# Substitutions in a minibinder against a Kwoniella ubiquitin-like domain-containing protein

The target was a ubiquitin-like domain-containing protein from Kwoniella.

Target sequence: MSPNKEIQVTLYEIKRVENGRPVCDNKPYPSTIRMNEKLEMLFNKWQKEREPETPLREFEFLLYQRRHDEPETGMTSGGGQSPNKGAIRLKGDQTPEQVHMQDGARIFVKREDLQCSTEQEPQVA

Starting binder sequence: MDKILSYENEEETEIMFDIMEVLYGDNAAEYFIKILEENGSPIFVKYAKKYYKKYADEFERIYKERQ

Folding the sequences together gives this model.
């Protein structure tokens, strides 16, 4: 893939978890990035447009790419690691090429301190 | 605006399964079982069986019991 190739990406912000269920921003953030471009450009653009009152450092960006249903052919690629397994935490100094981002990638954004538990909040009063 | 994703839409369902993997990793199947017990849908079951084949019989059984 050409390092100058531009790909489509979409960011989805996970706002909170309620009873074990994620609550998201209802407006996905579609964008583009070049394969050799630093992700911080994309992250800054998102933050300024969607969360300008929260410093970027309080968010984490997670790449999750499901494998296609490729047949298990037994073919051995001569040095290929498998594509991404599970979520990868992205850093601003990385490029899509370095993390093997595919065209159409979904990037999930959440605060680093997001509570994922279904535990009740403390009572007040 | 905030939204709890719908399981009545294939795209939103797919995104929801991705989010649950992001949040819970290996524990995601446990949470999908809870969702199915409360208010599953045909689209939810289709994707749950597709992505979590090890649990496919359990998903189908729970879904049919709630019909």
């Amino acid at each position: 893939m050409s390092p100058n190739k531009e790909i489509q990406v979409t960011l989805y912000e996970i706002k909170r978890v309620e009873n074990g269920r994620p609550v998201c921003d209802n407006k996905p953030y579609p964008s583009t990035i070049r394969m050799n471009e630093k992700l911080e450009m994309l992250f800054n653009k998102w933050q300024k447009e969607r969360e300008p009152e929260t410093p970027l450092r309080e968010f984490e960006f997670l790449l999750y790419q499901r494998r296609h249903d490729e047949p298990e052919t037994g073919m051995t690629s001569g040095g290929g690691q498998s594509p991404n397994k599970g979520a990868i935490r992205l850093k601003g100094d990385q490029t899509p090429e370095q993390v093997h981002m595919q065209d159409g990638a979904r990037i999930f954004v959440k605060r680093e301190d997001l509570q994922c538990s279904t535990e009740q909040e403390p009572q007040v009063a | 605006m905030d939204k709890i994703l719908s399981y009545e839409n294939e795209e939103e369902t797919e995104i929801m399964f991705d989010i649950m993997e992001v949040l819970y990793g290996d524990n995601a199947a446990e949470y999908f079982i809870k969702i199915l017990e409360e208010n599953g849908s045909p689209i939810f079951v289709k994707y749950a069986k597709k992505y979590y084949k090890k649990y496919a019989d359990e998903f189908e059984r729970i879904y049919k019991e709630r019909q």

None of these binders was made or assayed, so all structures and binding outcomes are computed predictions.

Step 1. M16S, in the binder's first helix, was predicted to bind better than the starting design and became the running best. Met16 had rested against the target's Pro22, and the much smaller serine kept that contact. A long side chain was apparently unnecessary here, although the contacts do not explain the gain.

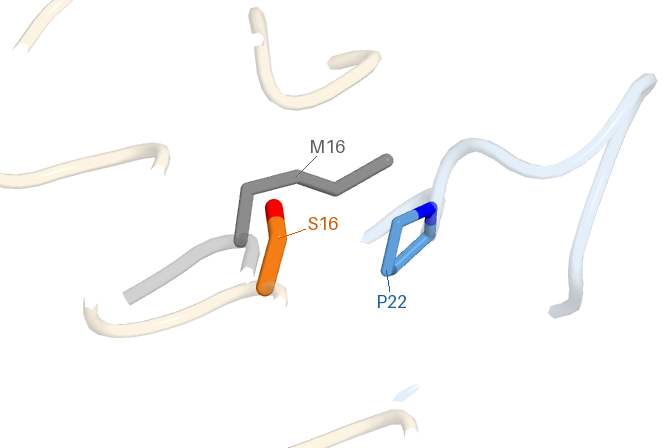
M16S beside target Pro22, with the old side chain in gray, the new one in orange and the target in blue. Here and below, any dashes link polar atoms that lie close in one sampled model; only those that persist from model to model count as bonds in the text.

Step 2. L23Q, later in the same helix, was disfavored by the calculation and dropped. Leu23 had sat against the target's Ile14, Lys110 and Cys116. Glutamine instead met the target's Val17 and Pro22 and hydrogen-bonded to Lys110. The new bond probably did not make up for removing a nonpolar side chain from beside Ile14 and Cys116.

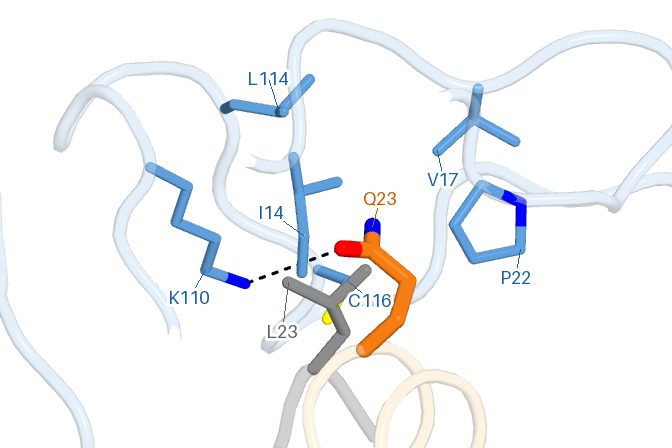
L23Q with target Ile14, Val17, Pro22, Lys110, Leu114 and Cys116.

Step 3. L23I+N39H was predicted to bind more tightly, and both substitutions joined M16S in the running best. Isoleucine kept the nonpolar contacts with the target's Ile14 and Cys116 while giving up Lys110. In the binder's second helix, Asn39 had no consistent partner, whereas histidine just reached the target's Asn19. Binder Leu5 also gained contact with target Pro22. Neither substitution was tried alone, so the gain cannot be assigned to either.

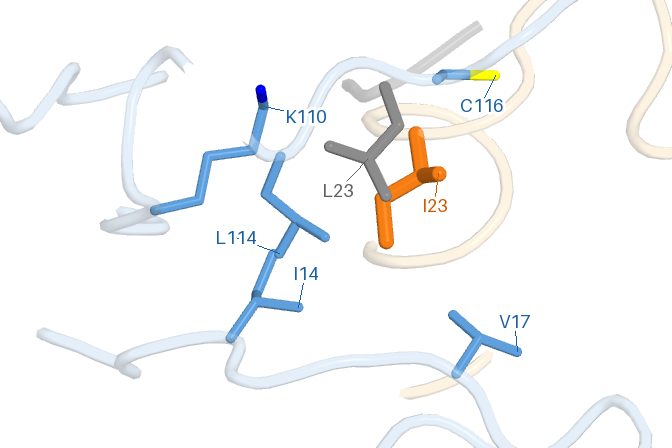
L23I with target Ile14, Val17, Lys110, Leu114 and Cys116.

Step 4. With E38R in the second helix, predicted binding was weaker, so Glu38 stayed. The glutamate had made no lasting contact, and arginine only grazed the target's Gln123. Elsewhere, target Arg66 lost its backbone hydrogen bond with binder Phe17 and its salt bridge with binder Asp18. Those losses may account for the result, but how the charge reversal would cause them is unclear.

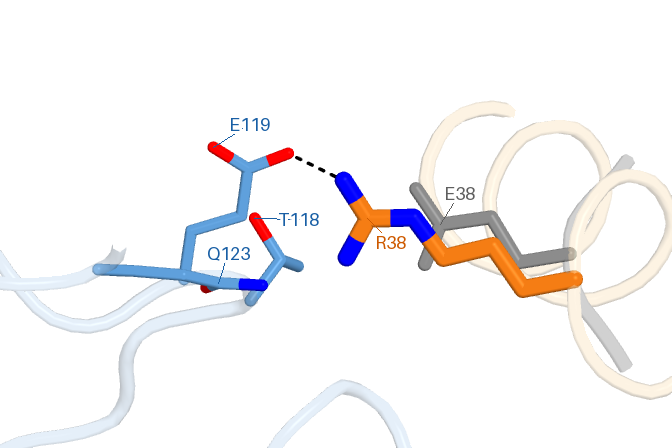
E38R with target Thr118, Glu119 and Gln123, the old binder superimposed on the new pose.

Step 5. The calculation strongly disfavored D2E+K3F, in the binder's N-terminal strand, and the pair was discarded. Like aspartate, Glu2 formed a salt bridge with target Arg16 and touched Val23. Phe3 retained lysine's backbone hydrogen bond to target Cys24 and its contact with Asn26, and also leaned against Cys24. Yet the binder shifted, gaining contacts with target His68 while its Leu5 left target Cys24 and its Phe17 and Asp18 lost their bonds to target Arg66. The cost seemed to lie in this rearrangement, which this step alone could not trace to either substitution.

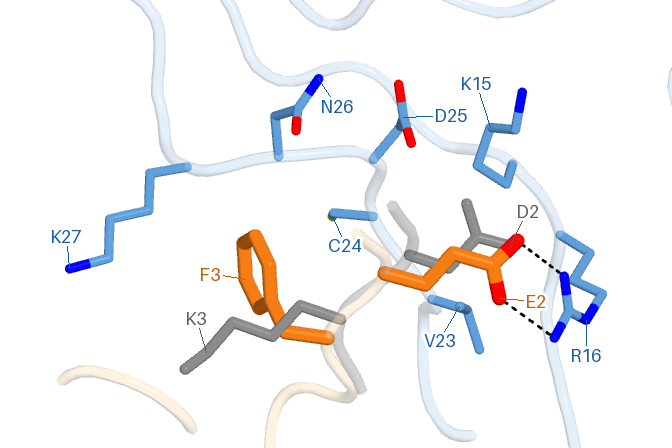
D2E+K3F with target residues including Arg16, Val23, Cys24 and Asn26.

Step 6. D26Q left predicted binding about the same and was not carried forward. Neither aspartate nor glutamine held a contact with the target from this binder loop, which suggests that the charge here mattered little.

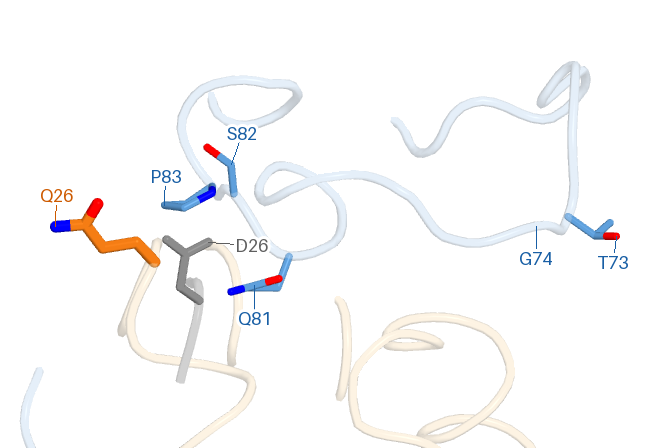
D26Q with target Thr73, Gly74, Gln81, Ser82 and Pro83.

Step 7. K3F on its own was predicted to bind far worse than the running best and was rejected. Phenylalanine touched the target's Cys24 but lost the backbone hydrogen bond to it, along with the Asn26 contact. The binder moved, its Ile4 leaving target Arg21 and its Leu5 losing a backbone hydrogen bond to target Pro22. A bulky, wholly nonpolar ring here appears to disturb how the binder's strand lies along the target's, and could have been enough to explain step 5.

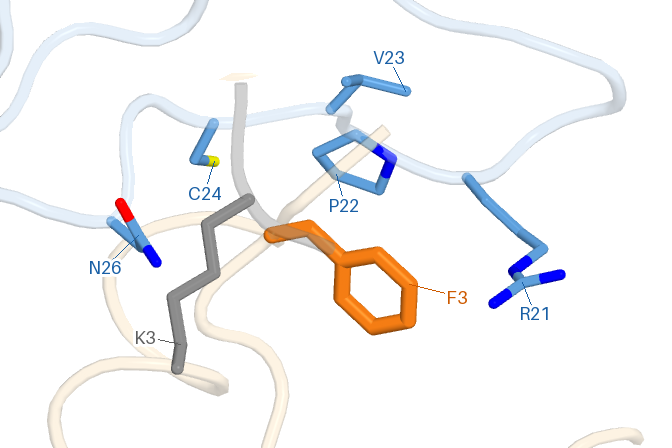
K3F with target Arg21, Pro22, Val23, Cys24 and Asn26.

Step 8. D18A, in the first helix, was strongly disfavored by the calculation and was not kept. Asp18 had formed salt bridges with the target's Arg66 and Arg106 while lying against Tyr64 and Phe108. Alanine touched only target Tyr64 and Gly86. The binder changed position, and its Glu11 replaced Glu14 as a partner for target Arg106. A carboxylate shared between the two arginines probably anchored the helix in a way a methyl group could not.

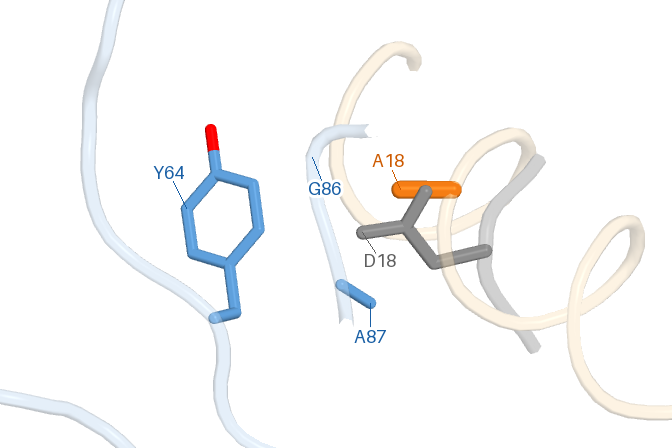
D18A with target Tyr64, Gly86 and Ala87, the old binder superimposed on the new pose.

Step 9. I15M, also in the first helix, was predicted to bind much more weakly and was set aside. Ile15 had fitted against the target's Tyr12 and Arg106, whereas methionine met Tyr64 and Phe108. The binder settled differently, losing the salt bridge from its Glu14 to target Arg106 and contacts with target Cys24 and Asn26. Compact, branched isoleucine may have located the helix better than a longer, flexible chain.

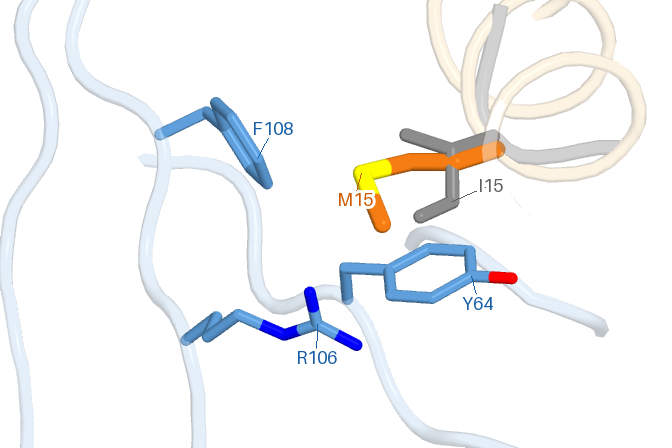
I15M with target Tyr64, Arg106 and Phe108, the old binder overlaid on the new pose.

Step 10. Predicted binding worsened with Y52N, in a binder loop, and the running best stood. Tyr52 had only brushed the target's Arg66, and asparagine had no regular partner. However, Arg66 also lost its bonds to binder Phe17 and Asp18, and binder Leu5 no longer rested against target Pro22. The tyrosine ring may have supported the arrangement around Arg66 despite little direct contact.

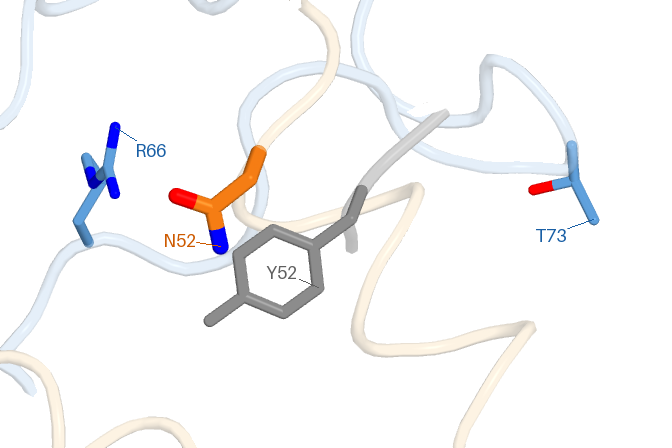
Y52N with target Arg66 and Thr73.

Step 11. Y7N+F17M was predicted to bind far worse, and neither substitution was retained. Tyr7, in the loop after the binder's strand, had hydrogen-bonded to the backbone of target Gly20 and lain against Arg21. Phe17, in the first helix, had made a backbone hydrogen bond with target Arg66. The altered binder could not be placed reliably, so its contacts are unknown and the two effects cannot be separated.

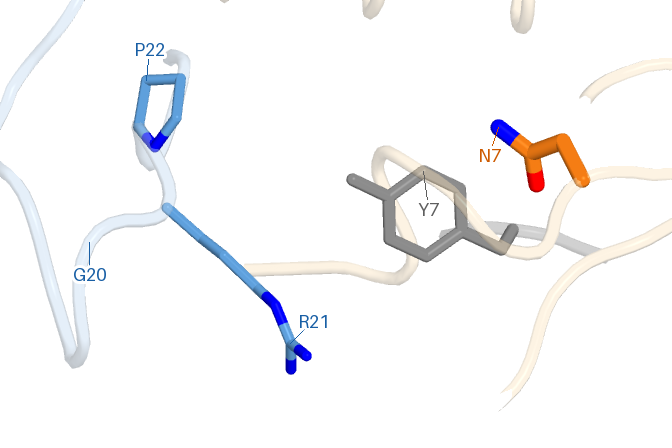
Y7N with target Gly20, Arg21 and Pro22.

Step 12. L5I+I23R was heavily disfavored by the calculation and dropped. Leu5, just past the binder's strand, had paired its backbone with target Pro22 and nestled against Pro22 and Cys24. Binder Ile23 had touched target Ile14 and Cys116. Again, no trustworthy bound structure emerged. A charge at the nonpolar site of residue 23 is a plausible cause, but so is branching close to the backbone at residue 5.

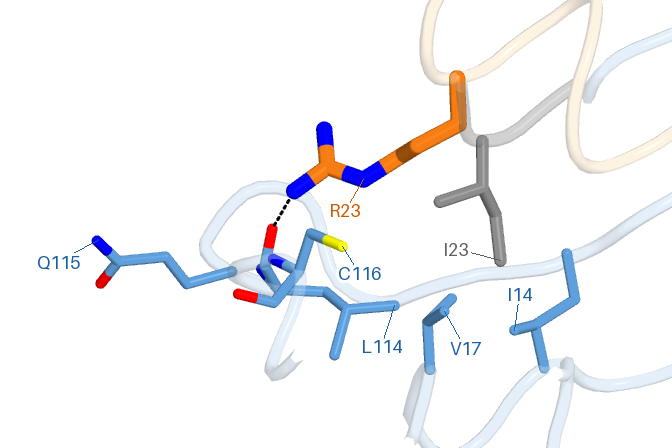
I23R with target Ile14, Val17, Leu114, Gln115 and Cys116.

Step 13. I15W gave much weaker predicted binding, so isoleucine remained. Tryptophan still reached the target's Tyr12 but exchanged Arg106 for Phe108. Binder Glu14 and Asp18 both lost their salt bridges to target Arg106, and binder Phe17 lost its bond to target Arg66. Together with I15M, this suggests that side chains reaching farther than isoleucine disrupt the charge pairing around Arg106.

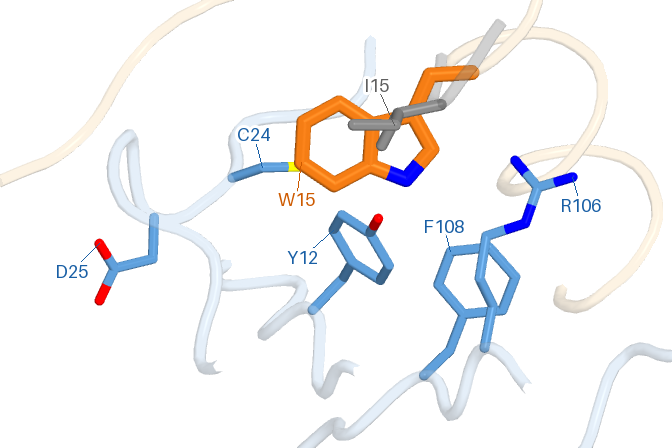
I15W with target Tyr12, Cys24, Asp25, Arg106 and Phe108.

Step 14. M1N, at the binder's N-terminus, was predicted to bind worse and was not adopted. Asparagine preserved the backbone hydrogen bond with target Asn26 but lacked methionine's additional packing against it. Binder Glu21 gained a hydrogen bond to target Tyr64, while binder Leu5 lost its packing with target Pro22 and binder Phe17 its bond to target Arg66. Methionine may have helped seat the end of the chain.

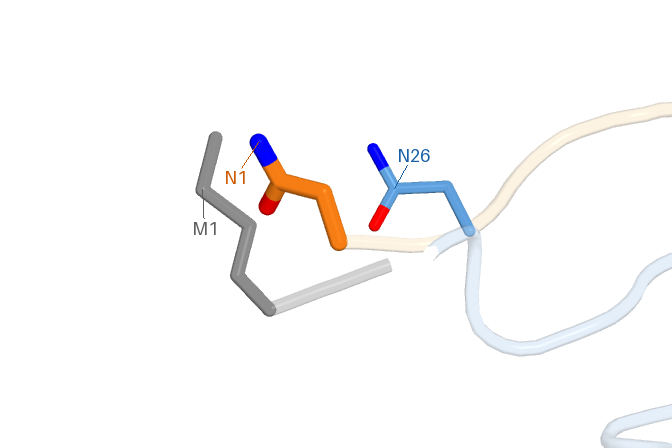
M1N beside target Asn26.

Step 15. M1Q was also disfavored by the calculation, leaving Met1 in place. Glutamine kept the backbone pairing with target Asn26 and added further hydrogen bonding to it, but likewise lacked methionine's packing. The losses at binder Leu5 and Phe17 recurred, and binder Asp18 lost its salt bridge to target Arg66. Both amide results suggest that nonpolar contact was worth more here than extra polar groups.

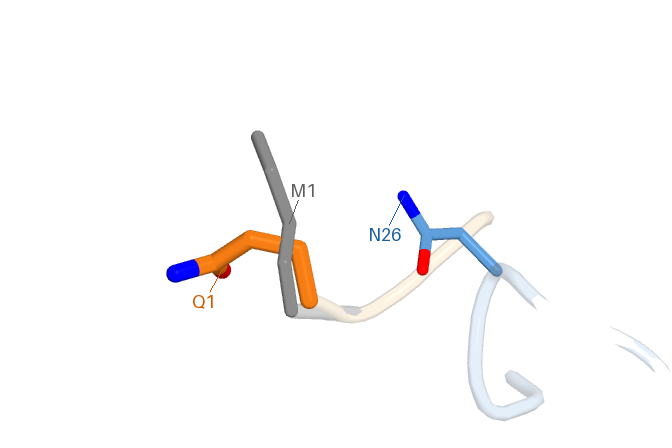
M1Q beside target Asn26.

Step 16. L5F was favored by the calculation and entered the running best. Like leucine, phenylalanine made the backbone hydrogen bond with target Pro22 and lay against Pro22 and Cys24. Elsewhere, binder Tyr31 gained contact with target Gly20, and binder Val22 lost contact with target Tyr64. The broad ring may have covered the proline and cysteine more fully, though the unchanged partners leave this uncertain.

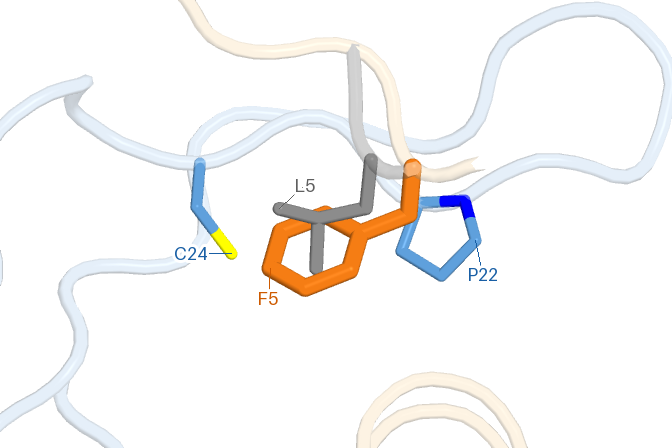
L5F with target Pro22 and Cys24.

Step 17. With K3H, the binder was predicted to bind more tightly, and the substitution was carried forward. In the running best, Lys3 had made only its backbone hydrogen bond with target Cys24. Histidine kept that bond and restored contact with target Asn26. Its ring is smaller and more polar than phenylalanine's, which may be why it suited a site beside an asparagine where K3F did not.

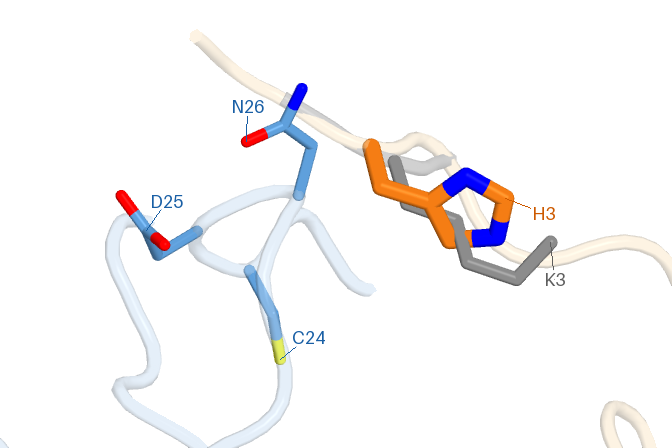
K3H with target Cys24, Asp25 and Asn26.

Step 18. I4V, in the binder's strand, made no appreciable difference to predicted binding, and Ile4 was retained. Both side chains lay against the target's Arg21 and Val23. Both are β-branched and suit a strand, so isoleucine's extra carbon appeared dispensable.

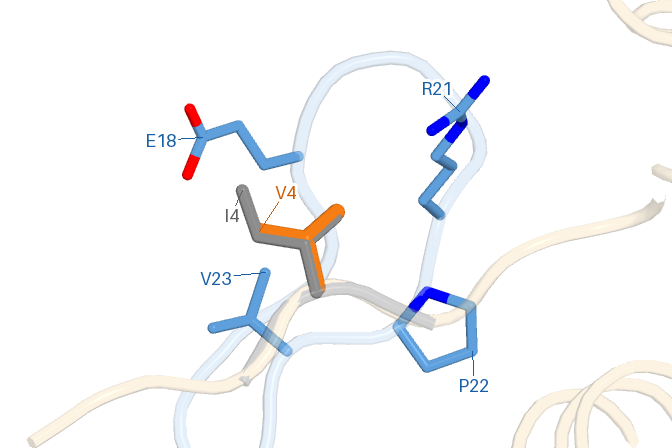
I4V with target Glu18, Arg21, Pro22 and Val23.

The best design overall was the one from step 17, carrying K3H+L5F+M16S+L23I+N39H. It was predicted to bind far better than the starting design, and its interface was modelled with confidence.

Final binder sequence: MDHIFSYENEEETEISFDIMEVIYGDNAAEYFIKILEEHGSPIFVKYAKKYYKKYADEFERIYKERQ

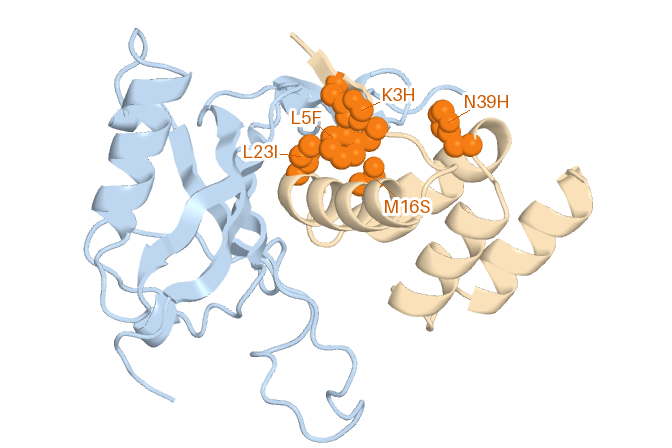
The whole final complex, with the target in pale blue, the binder in pale orange and side chains that differ from the start as orange spheres.

The predictions favored a binder whose N-terminal segment paired with the target's backbone, with binder residues 1, 3 and 5 bonded to target Asn26, Cys24 and Pro22, respectively. They preferred methionine to a polar amide at position 1, histidine to lysine and especially to phenylalanine at 3, and phenylalanine to leucine at 5. Either isoleucine or valine served at 4.

In the binder's first helix, they favored Asp18 between target Arg66 and Arg106, compact Ile15 beside target Tyr12 and Arg106, and a small serine at 16. Binder Ile19 and Val22, never varied, supplied nonpolar contact with target Phe108. Position 23 did best with an aliphatic side chain, although isoleucine's gain came only together with His39, which in the final model hydrogen-bonded to the backbone of target Asn19.

The predictions argued against removing the charge at binder position 18, lengthening residue 15 or making residue 23 polar. They also counseled care with apparently peripheral residues, since E38R and Y52N were both disfavored and both came with a loss of bonds to the target's Arg66.